Scientist: The target is the bacterial small ribosomal subunit protein uS17: MSTENTTEAPERNYRKTRRGYVVSDKMDKTVVVEVEDRVKHALYGKVMRRTTKVKAHDENNSVGVGDLVSIMETRPLAATKRWRVVEILEKAK

The starting nanobody, numbered sequentially along its chain, is: QLQLVESGGGLVQAGGSMRLSCAASRNDGLDMMGWHRQAPGKQRELVAKIRDERIRYADSVKGRFTISRDNTKNTVYLQMNSLKVEDTAVYYCAATRLYTIDMYWGQGTQVTVSS

In silico complex, binder last:
Amino acid sequence: MSTENTTEAPERNYRKTRRGYVVSDKMDKTVVVEVEDRVKHALYGKVMRRTTKVKAHDENNSVGVGDLVSIMETRPLAATKRWRVVEILEKAK
Amino acid sequence: QLQLVESGGGLVQAGGSMRLSCAASRNDGLDMMGWHRQAPGKQRELVAKIRDERIRYADSVKGRFTISRDNTKNTVYLQMNSLKVEDTAVYYCAATRLYTIDMYWGQGTQVTVSS
């Protein structure tokens, strides 16, 4: 009697992930990540690139400045913190 | 299974010194190692972390504590000098593996600084 909880599909994590470099880890359990955003023009289809800085939760203080990280959107953890670190993609040199 | 074994805690008078050690049971895939502490009634906080040549200290311990690491022995050390009563806490060894944010924790060792 196994039950598969198919309502746990990963739908929540497929749309809102980003990657970027950690530029500050001075705050407890919070890092600042510089991310490249892409905005696709609905009519013309061009991809426009911007860099923005976002705060991401780092529960264990496990990442450092210069690390390339993957972050995923989460419910707001603070007024300006809507992301959490989920993976280190490349470690700083 | 990665296990972290701390040693070196105990009772010390203010102004004194103490050295903590933490040995990891495995060598492969370790990335960051460090020390956190938790005082009664407070949240666990970072004390120091080390990855390769990069070291970060909490402001409250900078200049008094020194973290070092011996990769041949999978061991991280915390030399604590000029100890203050507010340094009293349970000190936890912590480590990550490469490319993961999951933290492995030791059991903790009590450090008590008497005035």

Colleague: All the structures and binding outcomes here are computer predictions, not measurements.

Scientist: What does L98I, in the binder's CDR3, do?

Colleague: It ranks worse than the start. Leu98 rests against the target's Lys91, and with isoleucine the binder cannot be placed reliably. The two side chains are equal in size, but isoleucine branches closer to the backbone, so shape probably matters here.

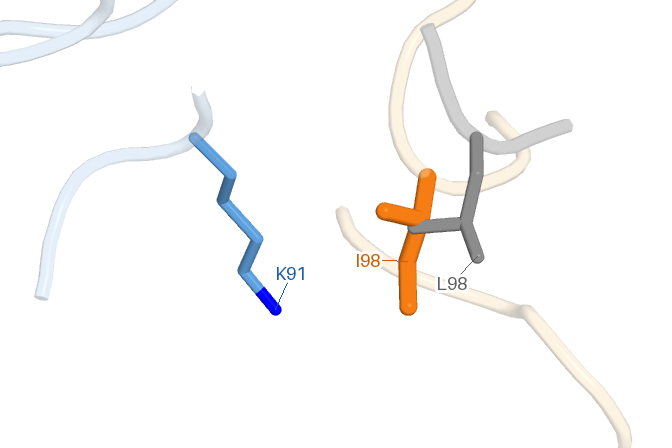
L98I beside target Lys91, with the old side chain gray, the new one orange and the target blue. These views use one predicted model apiece and draw its polar contacts as dashes; some don't hold up in repeat predictions, and the text doesn't count them.

Scientist: What about K49R, in CDR2?

Colleague: That is predicted to be damaging. Lys49 forms a salt bridge with the target's Asp25 and hydrogen bonds to its backbone at Asn61 and Val63. Arginine keeps the charge but yields no dependable complex. Its broad, flat tip may not fit where lysine's compact amine reaches these partners together.

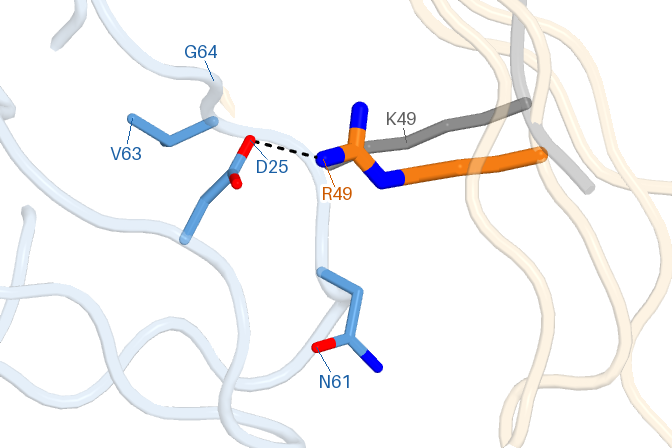
K49R with target Asp25, Asn61, Val63 and Gly64.

Scientist: And R56H, in the same loop?

Colleague: It ranks far worse than the start. Arg56 lies against the target's Asp25, pairing with its charge and hydrogen bonding to its backbone. The variant's position is uncertain, but histidine is shorter and mostly neutral, so it plausibly cannot make the same connections.

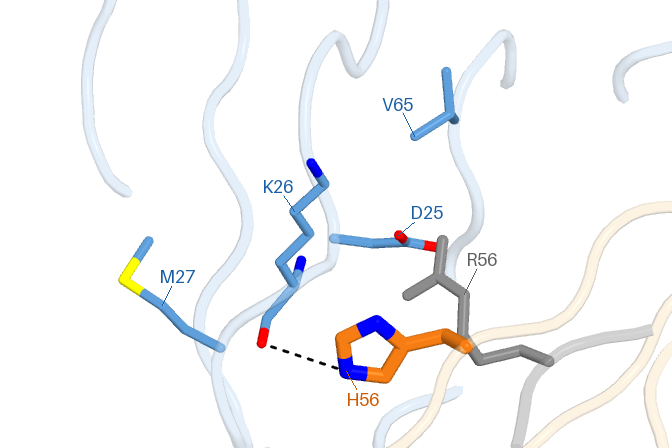
R56H with target Asp25, Lys26, Met27 and Val65.

Scientist: How does Y99F+I101R fare in CDR3?

Colleague: Expect a much weaker binder. Tyr99 covers the target's Ile88, Leu89 and Glu90, while Ile101 sits on target Val85, Val86 and Ile88 and bonds through its backbone to Asn60. No convincing arrangement emerges for the pair. Putting a charge on that hydrophobic strand is a likely cost, though this step cannot separate it from losing the tyrosine hydroxyl.

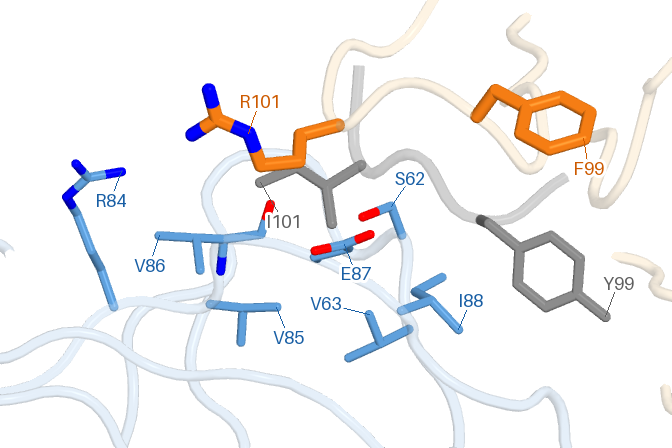
Y99F+I101R laid onto the earlier design's pose, with target Ser62, Val63 and Arg84 to Ile88.

Scientist: What happens with Y99L?

Colleague: It ranks better and becomes the best design so far. Leu99 keeps tyrosine's contacts with the target's Ile88 and Glu90 but gives up Leu89. A smaller aliphatic side chain may settle more comfortably against the strand, although the contacts alone do not explain the gain.

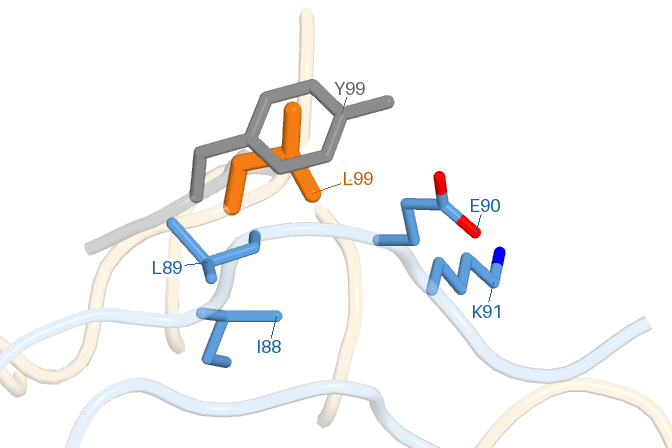
Y99L with target Ile88, Leu89, Glu90 and Lys91.

Scientist: With Leu99 carried forward, what does R54I+I101T do?

Colleague: It is predicted to be severely damaging. Arg54, in CDR2, only grazes the target's Val65, whereas Ile101 covers target Val85, Val86 and Ile88. The variant has no trustworthy placement. Small, polar threonine may serve that patch poorly, but either replacement could contribute.

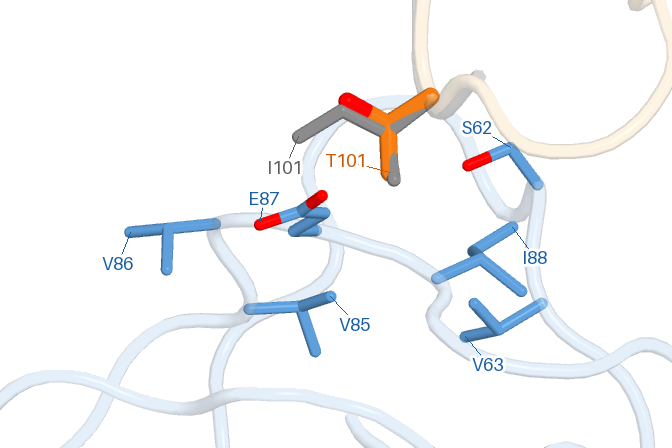
I101T with target Ser62, Val63 and Val85 to Ile88.

Scientist: And R54Y?

Colleague: This is expected to be a stronger binder, and Tyr54 joins Leu99 in the best design so far. Where arginine hardly reached the target, tyrosine lies over its Gly64 and Val65 and hydrogen bonds to Asp25 and the Val65 backbone. Glycine leaves the backbone exposed, which probably suits a flat ring. The gain comes even though binder Met32 loses touch with target Ser62, and binder Arg51 now has its charge near that of target Lys91.

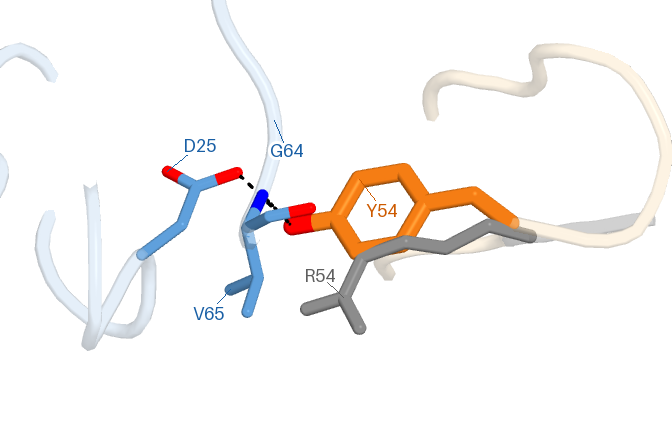
R54Y with target Asp25, Gly64 and Val65.

Scientist: How does R51K, also in CDR2, compare with that design?

Colleague: It ranks far worse. Arg51 makes a salt bridge with the target's Asp67 and leans on its Lys91. Lysine leaves the binding mode unresolved despite carrying the same charge, which suggests that arginine's reach or its forked hydrogen-bonding group is needed.

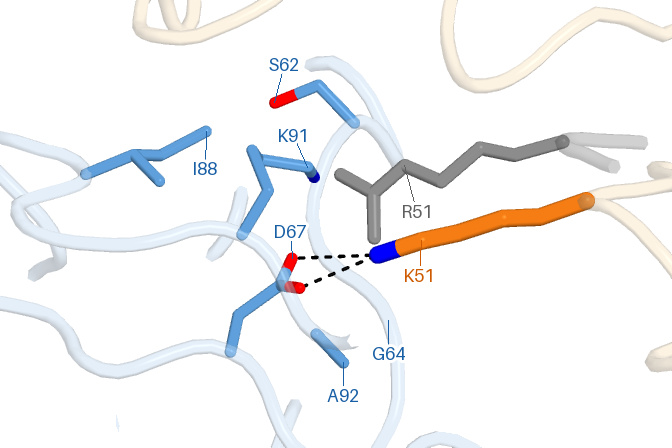
R51K with target Ser62, Gly64, Asp67 and Lys91.

Scientist: What does I101T do by itself?

Colleague: It is expected to give a weaker binder. Thr101 keeps the backbone hydrogen bond to the target's Asn60 and still touches Ile88, but loses isoleucine's contacts with Ser62, Val85 and Val86. That fits a need for enough nonpolar bulk to span the patch.

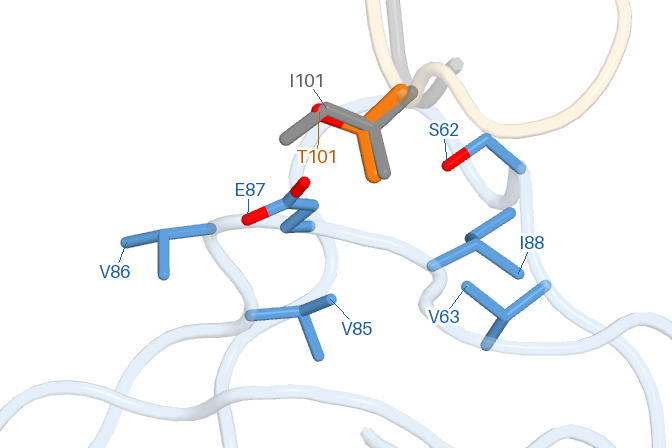
I101T with target Ser62, Val85, Val86 and Ile88.

Scientist: What about R51M+Y54P?

Colleague: The pair is predicted to be highly damaging, with no reliable complex to inspect. Methionine cannot reproduce Arg51's salt bridge to target Asp67. Proline lacks the aromatic ring and hydroxyl that Tyr54 presents to target Gly64, Val65 and Asp25. Either loss could account for the result.

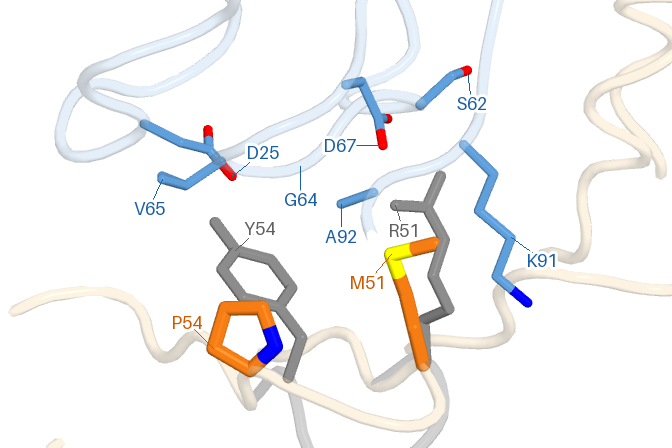
R51M+Y54P laid onto the earlier design's pose, with target Asp25, Gly64, Val65, Asp67 and Lys91.

Scientist: And if the replacement is Y54T?

Colleague: It ranks far worse than the best design so far. Threonine makes no lasting contact, so tyrosine's links to target Asp25, Gly64 and Val65 disappear. Packing also lapses between binder Lys49 and target Asn61, and between binder Ile101 and target Ser62. A hydroxyl on a short side chain is apparently no substitute, and the ring may help seat the wider interface.

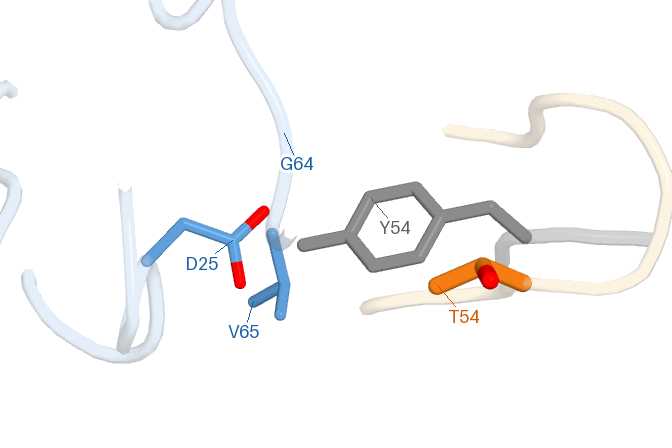
Y54T with target Asp25, Gly64 and Val65.

Scientist: How does R51Y turn out?

Colleague: A much weaker binder is expected. Tyrosine has no positive charge to offer the target's Asp67, and its ring may fit badly where Arg51 runs alongside target Lys91. Both ideas are inferences, since the variant's orientation is unclear.

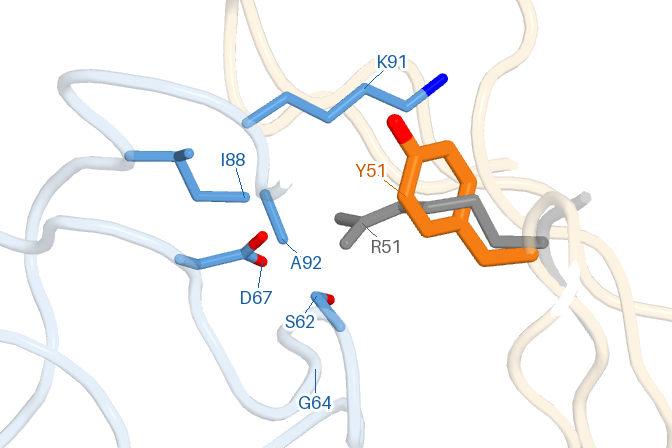
R51Y laid onto the earlier design's pose, with target Gly64, Asp67, Ile88 and Lys91.

Scientist: What about Y54P alone?

Colleague: It ranks far worse, again without a credible bound structure. Proline removes the side chain that engages target Asp25, Gly64 and Val65, and it may also distort CDR2. So this replacement is enough for a large drop even with Arg51 intact, though that does not show R51M to be harmless.

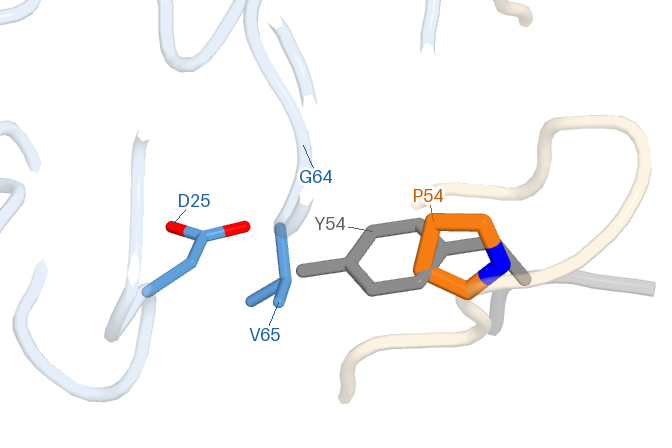
Y54P laid onto the earlier design's pose, with target Asp25, Gly64 and Val65.

Scientist: Back in CDR3, what does I101M do?

Colleague: It is predicted to be damaging. Met101 retains the target's Asn60, Val85 and Ile88 and adds Glu87, but lets go of Ser62 and Val86. Elsewhere, binder Met32 and His36 pick up target Ser62 and Asn61 respectively, while binder Arg56 loses contacts with target Asp25 and Lys26. Being hydrophobic seems insufficient, and isoleucine's branched shape probably fits better.

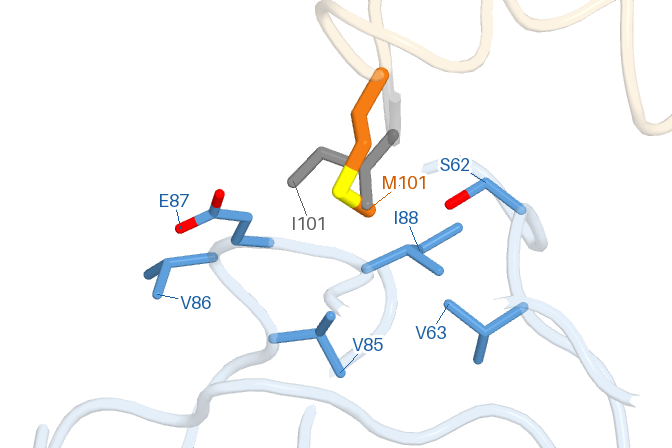
I101M with target Ser62, Val63 and Val85 to Ile88.

Scientist: And R56Y, in CDR2?

Colleague: That step ranks far worse. In the best design so far, Arg56 lies along the target's Asp25 and Lys26 and hydrogen bonds to their backbone. Tyrosine, like histidine earlier, gives no well-defined complex. A rigid ring may be a poor stand-in for a long, flexible hydrogen-bond donor.

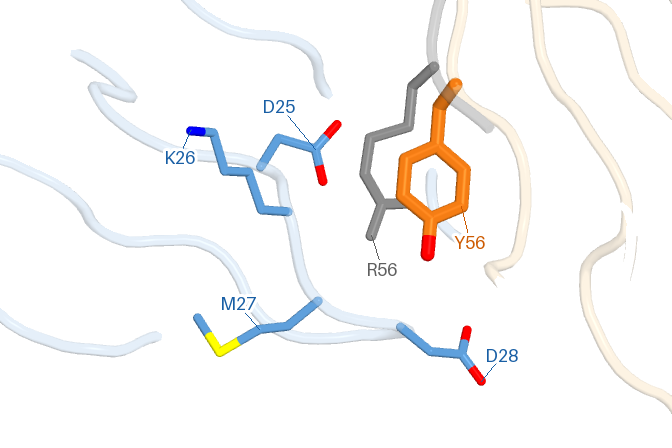
R56Y with target Asp25, Lys26, Met27 and Asp28.

Scientist: What comes of R51L+R56Y?

Colleague: It is expected to be a far weaker binder, and its placement is doubtful. Leucine cannot take over Arg51's pairing with target Asp67, and the arginine that binds the backbone of target Asp25 and Lys26 is gone too. R56Y alone already ranks far worse, so leucine's share is unknown.

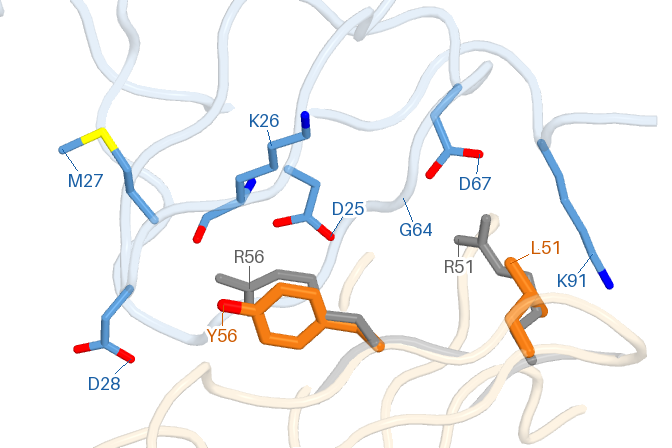
R51L+R56Y laid onto the earlier design's pose, with target Asp25, Lys26, Asp67 and Lys91.

Scientist: How about K49Q+Y54R?

Colleague: The prediction is that it is very damaging. Lys49 and Tyr54 both engage the target's Asp25 and its loop from Asn61 to Val65. Glutamine removes the charge at 49, while position 54 returns to the arginine that ranked below tyrosine. No clear binding mode remains, perhaps because neighbouring anchors are disturbed together.

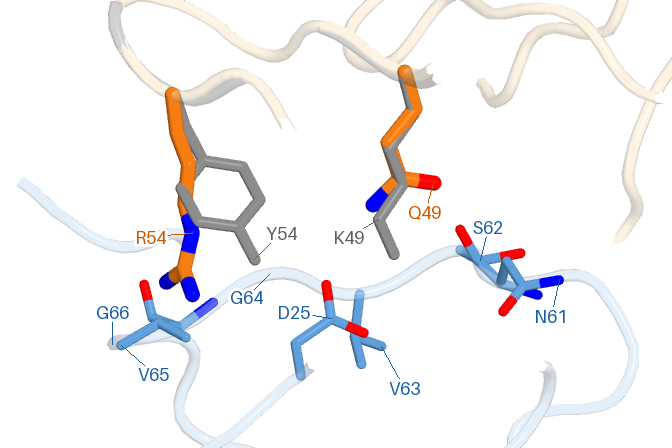
K49Q+Y54R laid onto the earlier design's pose, with target Asp25 and Asn61 to Gly66.

Scientist: And K49R+M103T, across CDR2 and CDR3?

Colleague: It ranks far worse, and the binder finds no settled position. Arginine may again upset Lys49's bonds to target Asp25, Asn61 and Val63. Met103 touches the target's Asn60, but the effect of threonine there cannot be isolated.

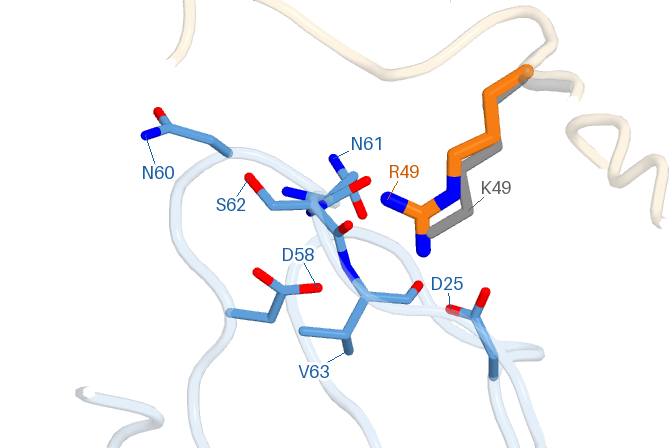
K49R laid onto the earlier design's pose, with target Asp25, Asn60, Asn61 and Val63.

Scientist: What does T96N+M103A do in CDR3?

Colleague: It is predicted to be advantageous, and both replacements are kept. Asn96 meets the target's Ser62 as threonine did, and Ala103 still meets its Asn60, so methionine's length appears unnecessary. Binder Met32 regains target Ser62, while binder Arg56 loses its packing against target Asp25 and its bonds to the Asp25 and Lys26 backbone. The binder may sit a little differently, but the contacts do not clearly explain the gain, and neither replacement can be credited alone.

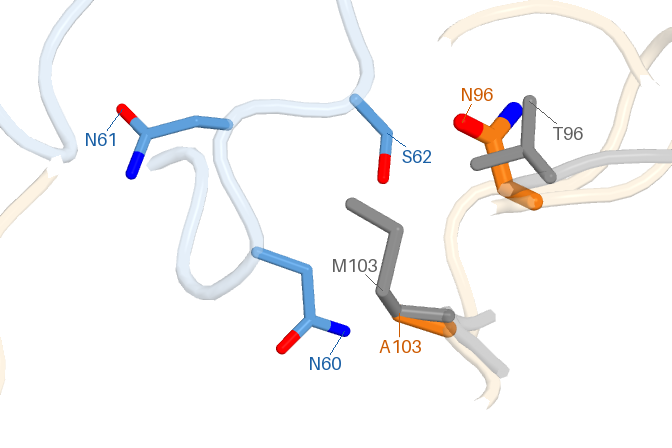
T96N+M103A with target Asn60, Asn61 and Ser62.

Scientist: Which design ranks highest overall?

Colleague: The one carrying R54Y+T96N+Y99L+M103A, which ranks far better than the start and has a confidently predicted interface: QLQLVESGGGLVQAGGSMRLSCAASRNDGLDMMGWHRQAPGKQRELVAKIRDEYIRYADSVKGRFTISRDNTKNTVYLQMNSLKVEDTAVYYCAANRLLTIDAYWGQGTQVTVSS

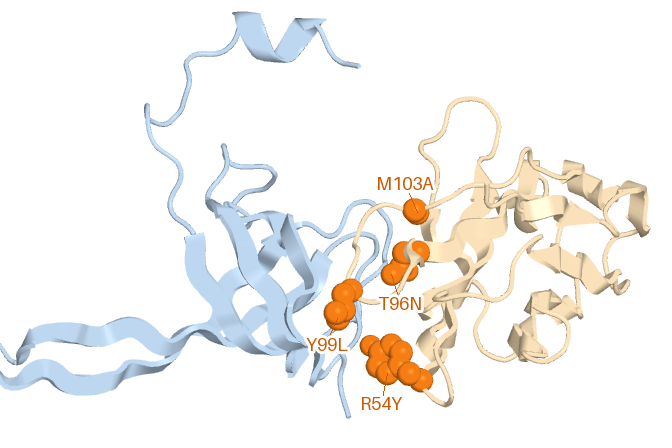
The whole final complex, with the target pale blue, the binder pale orange and the side chains that differ from the start as orange spheres.

Scientist: So what does this target want from a binder?

Colleague: In CDR2, the predictions favor specific polar side chains: Lys49 for the target's Asp25 and the backbone of Asn61 and Val63, and Arg51 for its Asp67. Lysine and arginine are not interchangeable at either position. Tyr54 is preferred for covering target Gly64 and Val65 while bonding to Asp25. Arg56 ranks well above histidine or tyrosine, although its contacts do not persist in the top design, so its role is uncertain.

In CDR3, they favor aliphatic side chains along the target's stretch from Val85 to Lys91, with isoleucine at 101 and leucine at 98 and 99. Asn96 and Ala103 are favored as a pair beside target Ser62 and Asn60. The binder's Asp31 and Asp52 also form modelled salt bridges with target Lys91, though no step tests them.

The predictions argue against threonine or proline at 54, rings at 51 or 56, isoleucine at 98, and threonine or methionine at 101. Matching charge or hydrophobicity appears to be only part of the task, because side-chain length and shape have to match as well.